# Tuning a minibinder against an asymmetrical bis(5'-nucleosyl)-tetraphosphatase

The starting design is a 63-residue minibinder with an acidic N-terminal loop, a short strand and three helices. It has no reliably modelled position on its target, the bis(5'-nucleosyl)-tetraphosphatase [asymmetrical] of the Patescibacteria group. All structures here are computer models, and the effects on binding are predicted from them rather than measured.

Target sequence: MPVKKAAGIVVFHRGPGNKIEYLLLKHNQRYWNFPKGGIEKGEREVEAAKREVFEEAGIKDIDIKNGFREREKYFYKASRKYSEEFLDGKIVVKLVVFFLGEAKTKDVKISHEHEGYEWLDFKGSFERFGRNRFHNKSQAILKKADDFIFHRKRAVI

Starting binder: QIFEEEDGDGIEFPNEEMLAALMSRRDLSPENKEKIVSLMKDFDDFDEEELVIFAQKIRKILQ

Co-folded model of the target and the binder:
């Protein structure tokens, strides 16, 4: 069973009145994700995450927030077609590391690999991830990001 | 069709769905199924090194 590592960024924008919105990329009608992708040979996690955000969303100037590094792990099948015959030879364990980053603008140039994007507040993002078949992992990362931004675990602001 | 096409990531499985698929296999002994359950117990807590060890152990059970 192969193990694959990826990196991504929970990208947010801080608007007037301290309104926080998150960037969600549309893979297809039922699958929304944060920007992420594979780590290349010799590439550090944060370098891969920034590169993937630029490649997927065209955002280059991201302020990475110190102290946020969250992981998710899941199984996936490399083939598009699901069957029992593929479980042993085609199942991959994936580790994704997420950083948290502030975008200064909401200008996005999506890659051809994605159908679209949206900027959504916490509630909208949480509900949008609820439409994914495997929504609980993205919702967990989103909640950790929102709690971090608002310092709910610390006496700040 | 949506579930048949992925950008190199494939189709994600929840831990419960992966475990259920392995438990349904008729070529696995009850002993080997119990080993898989034990290995999956701490899956959410594994670091990268632990994941590699886990994947190797699963591969040996499934060969």
């Amino acid at each position: 069973m192969p193990v694959k590592k990826a990196a991504g960024i929970v990208v947010f924008h801080r608007g007037p009145g301290n309104k926080i919105e998150y960037l969600l990329l549309k893979h297809n009608q039922r699958y929304w994700n944060f920007p992420k992708g594979g780590i290349e040979k010799g590439e550090r996690e944060v370098e891969a995450a920034k590169r993937e955000v630029f490649e997927e969303a065209g955002i280059k100037d991201i302020d990475i927030k110190n102290g946020f590094r969250e992981r998710e792990k899941y199984f996936y099948k490399a083939s598009r077609k699901y069957s029992e015959e593929f479980l042993d030879g085609k199942i991959v364990v994936k580790l994704v590391v997420f950083f948290l980053g502030e975008a200064k603008t909401k200008d996005v140039k999506i890659s051809h690999e994605h159908e679209g994007y949206e900027w959504l507040d916490f509630k909208g993002s949480f509900e949008r991830f609820g439409r994914n078949r495997f929504h609980n992992k993205s919702q967990a990362i989103l909640k950790k990001a929102d709690d971090f931004i608002f310092h709910r675990k610390r006496a700040v602001i | 069709q949506i579930f048949e096409e992925e950008d190199g990531d494939g189709i994600e499985f929840p831990n419960e769905e992966m475990l259920a698929a392995l438990m349904s296999r008729r070529d696995l002994s009850p002993e080997n199924k119990e080993k898989i359950v034990s290995l999956m117990k701490d899956f959410d807590d594994f670091d990268e090194e632990e994941l590699v060890i886990f994947a190797q152990k699963i591969r040996k059970i499934l060969q």

Every change is made in the binder. Each mutant is built from, and compared with, the best design so far, called the parent.

## D7→Y and F54→I

With the parent as the baseline, D7→Y with F54→I lowers predicted affinity for the target. The N-terminal loop trades an acid for a ring, while helix 3 gives up a ring. Neither design docks reliably, so contacts cannot explain the loss.

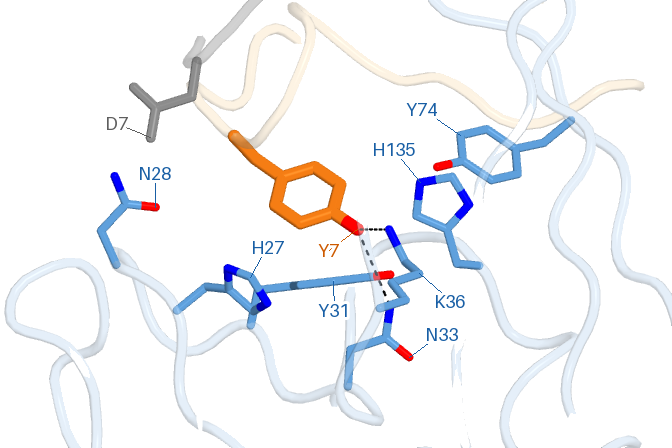
D7→Y near target H27, Y31 and Y74, with the old binder laid onto the new pose; old side chains are gray, new ones orange and target residues blue. The close-ups each come from a single predicted structure, whose polar contacts are dashed; some don't hold up in repeat predictions, and the text doesn't count them.

## F43→L

The predicted outcome of F43→L for engagement of the target is a loss. This helix 2 position stays hydrophobic but becomes smaller and aliphatic. The pose remains uncertain, so the result only hints that the ring matters.

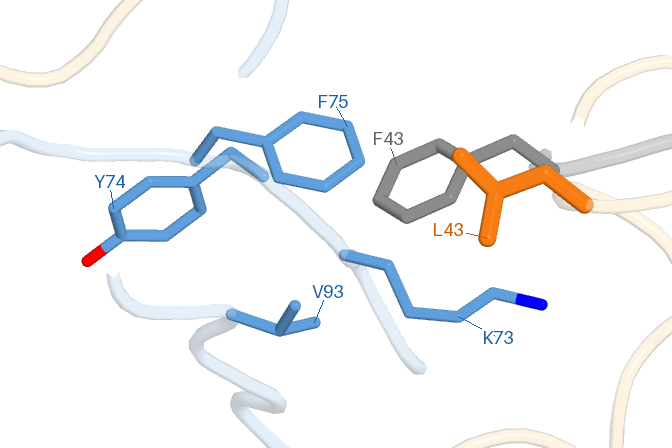
F43→L with target K73, Y74, F75 and V93.

## D7→H and L62→E

Modelling D7→H with L62→E suggests essentially unchanged binding. One acid leaves the loop and another appears at the end of helix 3. No dependable interface emerges, and the starting design remains the parent.

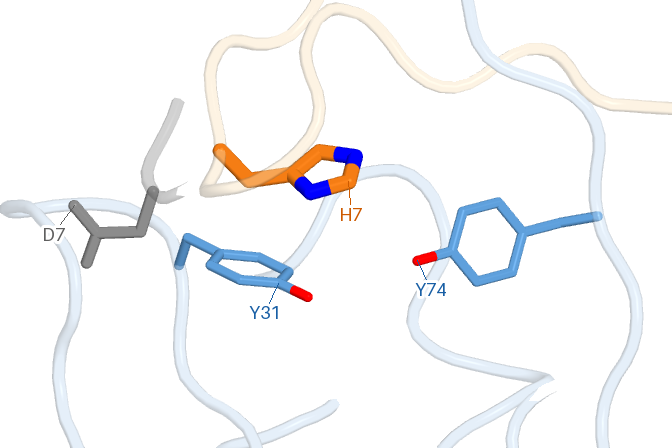
D7→H with target Y31 and Y74, the old binder laid onto the new pose.

## F54→I

The F54→I mutant is set against the parent, and its predicted binding is inferior. This helix 3 change is therefore unfavorable even without D7→Y. Hydrophobicity alone seems insufficient here, although there is no trustworthy pose to show why.

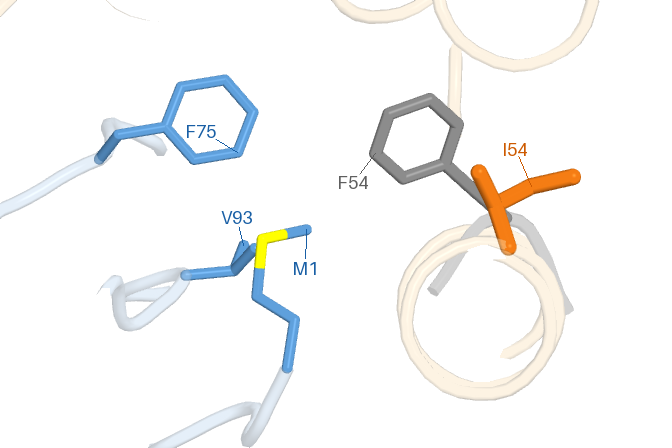
F54→I with target M1, F75 and V93.

## M40→A

Here M40→A is examined, and predicted binding is diminished. Alanine removes most of a flexible, nonpolar side chain from helix 2. That could cost packing within the binder or against the target, but the uncertain poses cannot say which.

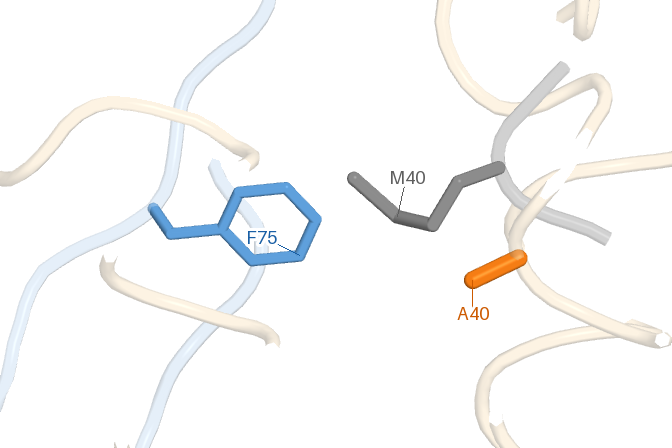
M40→A with target F75.

## F13→L

F13→L may render the binder more potent, according to the prediction. A well-defined pose now appears. L13, just beyond the binder's strand, makes a backbone-to-backbone hydrogen bond with target F75 and rests against target K77 and I91.

Phenylalanine has the same backbone groups, so leucine presumably helps by fitting in a way that lets the two chains meet. This mutant becomes the parent.

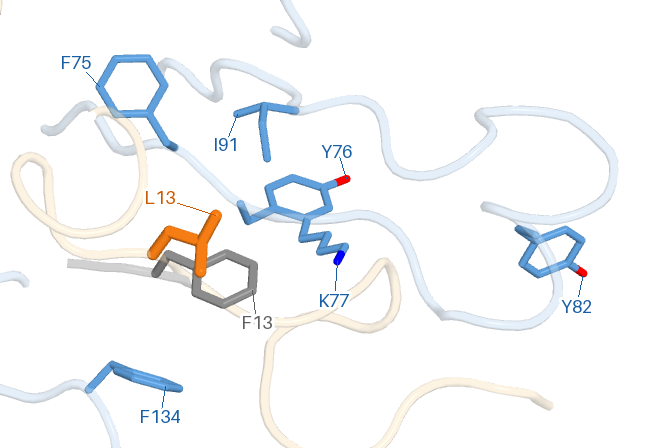
F13→L with target F75, Y76, K77 and I91.

## L13→Q

Relative to the new parent, L13→Q lowers predicted affinity. The defined pose disappears, and with it the evidence for pairing with target F75. A polar amide is probably a poor partner for target I91 and the hydrocarbon stem of target K77.

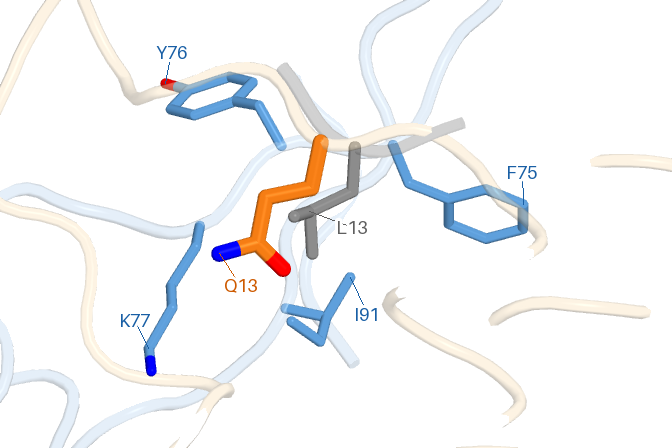
L13→Q with target F75, K77 and I91, the mutant laid onto the parent's pose.

## L13→E

For L13→E, the computed outcome is a loss. Although target K77 could offer glutamate an opposite charge, docking again becomes uncertain. Together with the glutamine result, this suggests that nonpolar contact matters more here than a possible ion pair.

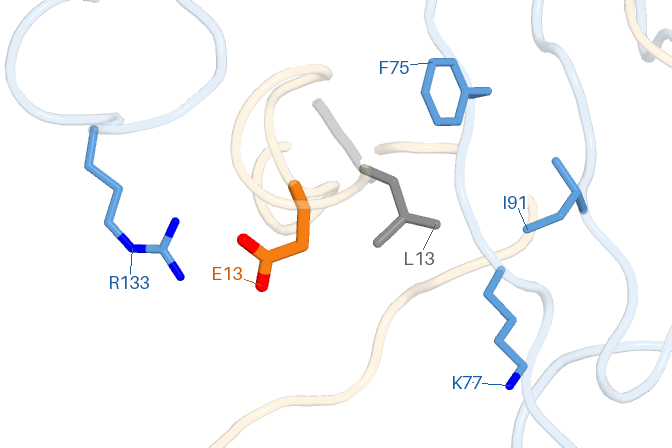
L13→E with target F75, K77, I91 and R133.

## F46→N and F54→H

Modelling F46→N with F54→H suggests poorer binding. In the parent, F46 lies in the loop before helix 3 and makes a backbone hydrogen bond to target K73, while F54 leans on target F75. With both made more polar, the mutant has no settled pose. Either change could be responsible.

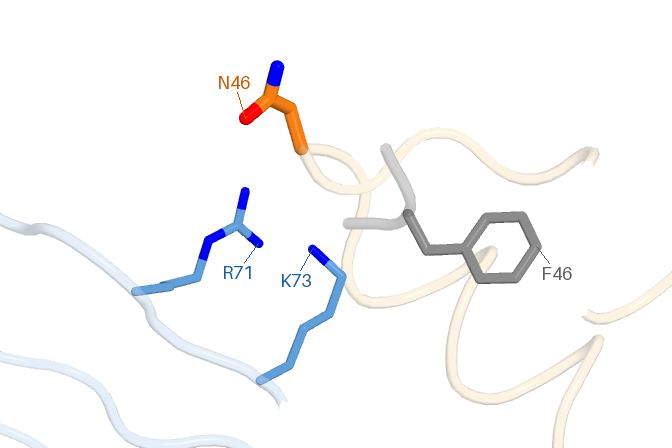
F46→N with target R71 and K73, the mutant laid onto the parent's pose.

## E5→Y and E12→V

Set against the parent, the E5→Y, E12→V mutant has superior predicted binding. In the binder's loop, E5 only grazes target Y31, and Y5 only grazes target R133. In its strand, E12 lies against target Y74 and F134, whereas V12 keeps just Y74.

Valine favors strands and removes a charge from beside an aromatic ring, which may help, but the two changes are not tested separately. Both are carried forward.

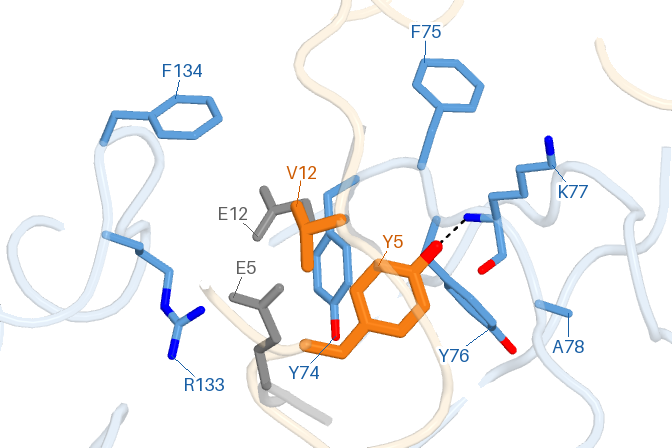
E5→Y and E12→V with target Y74, Y76, R133 and F134.

## E48→Q

E48→Q is examined next, and it diminishes predicted binding. E48, in helix 3, forms a salt bridge with target K5, lies near the like-charged target E45 and touches target L95. Glutamine keeps only the L95 contact. Since it is nearly the same size, the likely lesson is that attraction to K5 outweighs repulsion from E45.

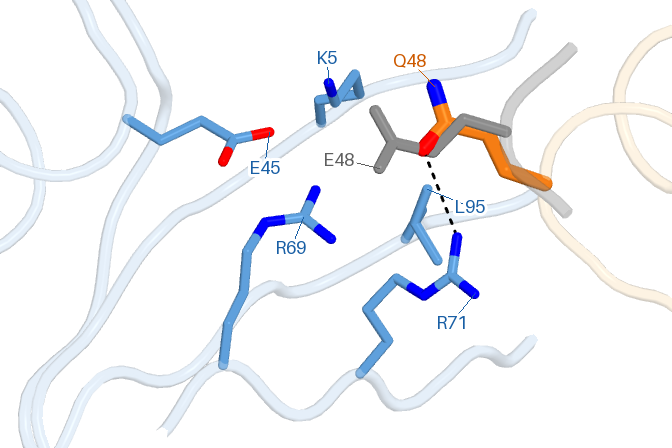
E48→Q with target K5, E45 and L95.

## F54→K

F54→K is expected to make the binder less potent. The F54 ring lies against target F75, whereas lysine finds no lasting partner. Binder D9 gains a backbone hydrogen bond to target S83, and binder A55 and R59 gain contacts with target M1, but these apparently do not compensate. As with isoleucine, the result is consistent with a preference for phenylalanine.

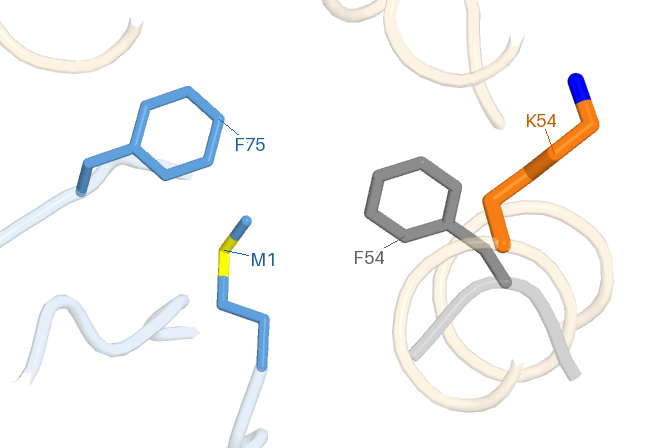
F54→K with target M1 and F75.

## D7→W and L13→Y

D7→W with L13→Y keeps predicted affinity near the parent's baseline. D7 hydrogen-bonds to target Y74, while W7 merely brushes target H27 and E113. Y13 retains leucine's backbone bond and its contacts with target F75, K77 and I91, and adds target Y76.

Binder D9 takes over the bond to Y74 and reaches target K94, but loses its backbone bond with target S79. Binder V12 gains target F134. Gains and losses may cancel, and the parent stays. A ring evidently can fit at position 13, so size alone does not explain the earlier F13→L result.

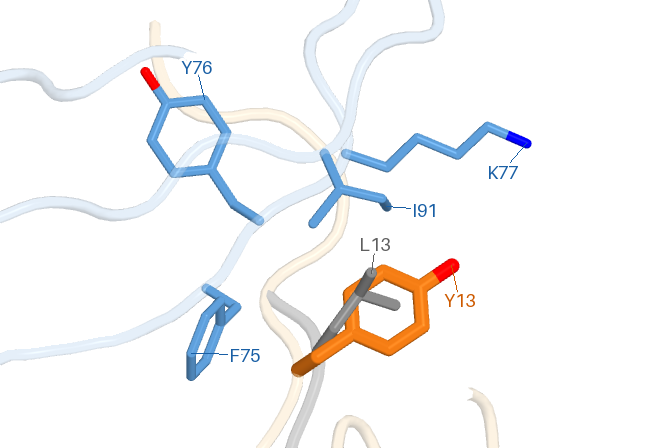
L13→Y with target F75, Y76, K77 and I91.

## I2→V and A55→L

The predicted effect of I2→V with A55→L on engagement is a loss. Neither residue at position 2 holds a contact with the target. Position 55, in helix 3, touches target M1 as either alanine or leucine, but the pose shifts. The bulkier leucine may displace the helix, though a contribution from I2→V cannot be excluded.

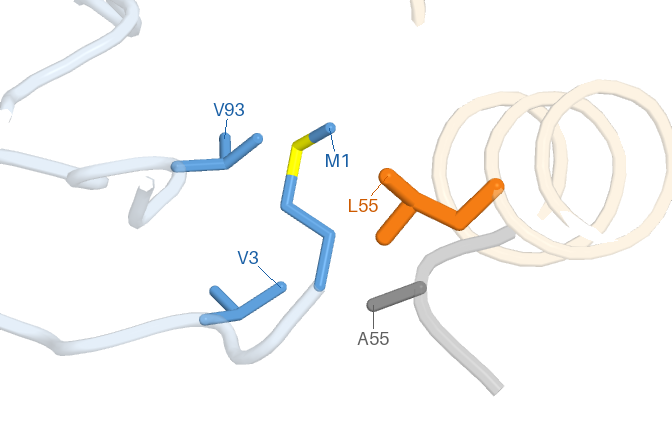
A55→L with target M1, V3 and V93.

## E6→N and F43→Y

Modelling E6→N with F43→Y suggests much poorer binding. The parent's E6 lies against target Y31, close to the like-charged target E72, while F43 nestles among target K73, F75 and V93. The mutant can no longer be placed reliably.

A hydroxyl may be hard to accommodate in the largely nonpolar surroundings of F43, whose replacement by leucine is also unfavorable. However, the loss of the E6 charge could matter too.

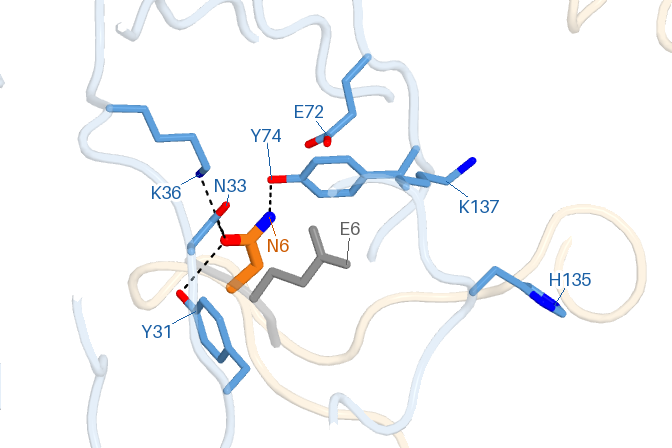
E6→N with target Y31, K36 and E72.

## Y5→I and L13→Y

The Y5→I, L13→Y mutant is predicted to be inferior to the parent. Position 5 exchanges a glancing contact with target R133 for one with target Y31. Y13 keeps its backbone bond to target F75 and gains target Y76, but loses target I91. Binder D9 also loses its backbone bond with target S79. Since L13→Y is tolerated alongside D7→W, tyrosine cannot be assigned the whole loss.

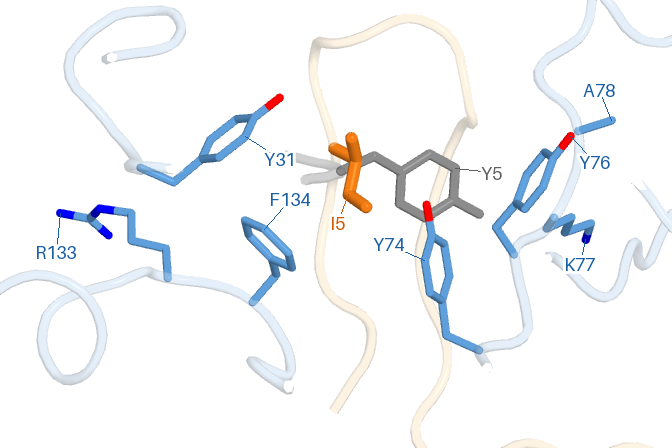
Y5→I with target Y31, Y74 and R133.

## M40→F and F46→Y

Here M40→F and F46→Y are examined together, and predicted binding is greatly enhanced. F40 meets target F75, as methionine does, but offers a rigid aromatic face. Y46 keeps the backbone hydrogen bond to target K73, adds one to target R71 and lies along K73.

Elsewhere, binder E6 reaches target F134, and binder D9 trades its bond with target S79 for bonds to target Y74 and S83. Better seating along the target's strand is a plausible reason for the gain, though neither change can take sole credit. Both enter the parent.

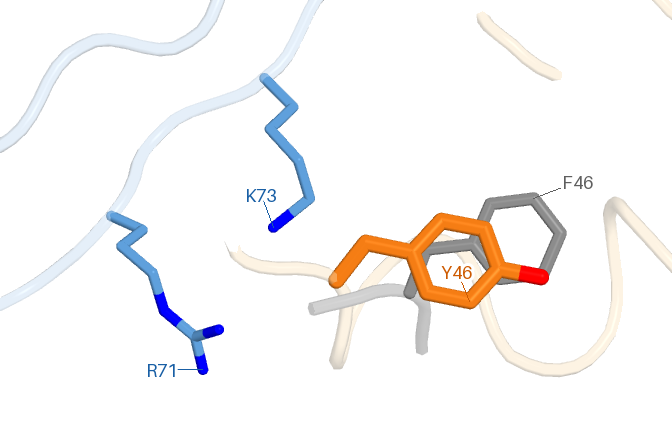
F46→Y with target R71 and K73.

## L13→G and F40→W

L13→G with F40→W may leave the binder less potent, the prediction indicates. Glycine loses the backbone bond with target F75 and scarcely reaches it, while W40 still touches that ring. The pose shifts: binder V12 and F43 gain contacts, while binder E6 leaves target F134 and binder D9 leaves target S83. Flexible glycine could loosen the backbone pairing, or bulky tryptophan could push the binder aside.

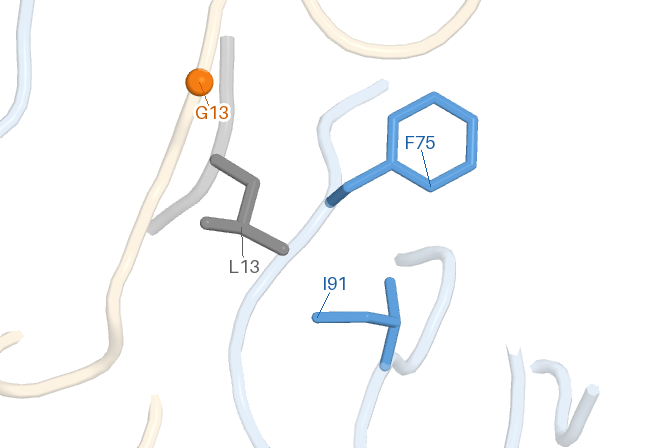
L13→G with target F75 and I91.

## L13→I

With the parent as the baseline, L13→I raises predicted affinity. Both residues pair with the backbone of target F75 and touch that residue, and binder E6 loses target F134, so the contacts do not explain the gain. Isoleucine's β-branch may favor the extended backbone needed for pairing. The change is kept.

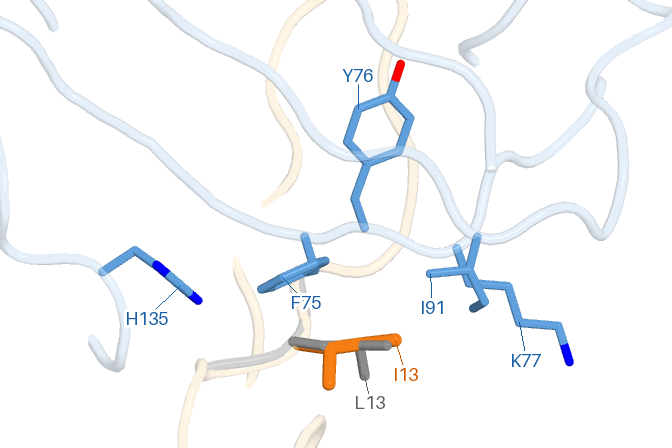
L13→I with target F75, Y76, K77 and I91.

## The resulting design

The L13→I mutant is the best design overall. It carries E5→Y, E12→V, F13→I, M40→F and F46→Y, has a confidently modelled interface, and is predicted to bind far better than the starting design.

Final binder: QIFEYEDGDGIVIPNEEMLAALMSRRDLSPENKEKIVSLFKDFDDYDEEELVIFAQKIRKILQ

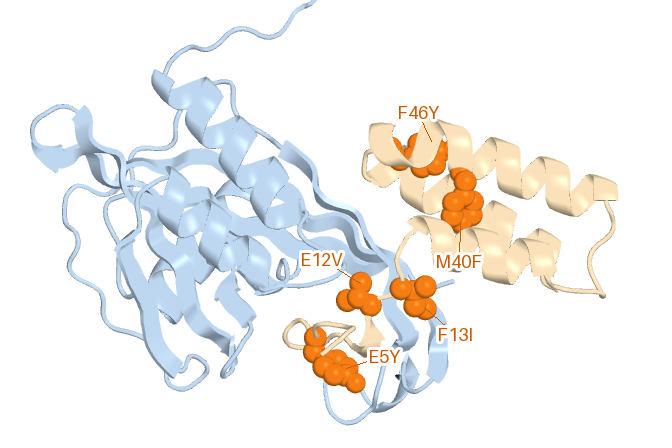
The final complex, with the target pale blue, the binder pale orange and side chains that differ from the start as orange spheres.

## What this target wants from a binder

The predictions favor a binder that pairs with the target strand running from R71 to K77 and surrounds its F75 with nonpolar side chains. Binder I11 and I13 pair with the backbones of target K77 and F75, while binder V12 rests on target Y74. Position 13 does best with isoleucine, followed by leucine. Binder M18, F40, F43 and F54 also gather around target F75, and binder D44, D45 and Y46 add backbone hydrogen bonds to target R71 and K73. Phenylalanine is preferred at 43 and 54, while F40 and Y46 are supported as a pair, as are Y5 and V12.

Around this center, the models favor acids facing the target's basic residues. Binder E48 pairs with target K5, the one salt bridge tested by a single change. Binder E6, D9 and D47 pair with target K36, K94 and R69, respectively.

The predictions argue against glutamine or glutamate at 13, replacing F43 or F54, trimming position 40 to alanine, and neutralizing E48. Glycine at 13, tryptophan at 40 and leucine at 55 also warrant caution, although each is tested only alongside another change.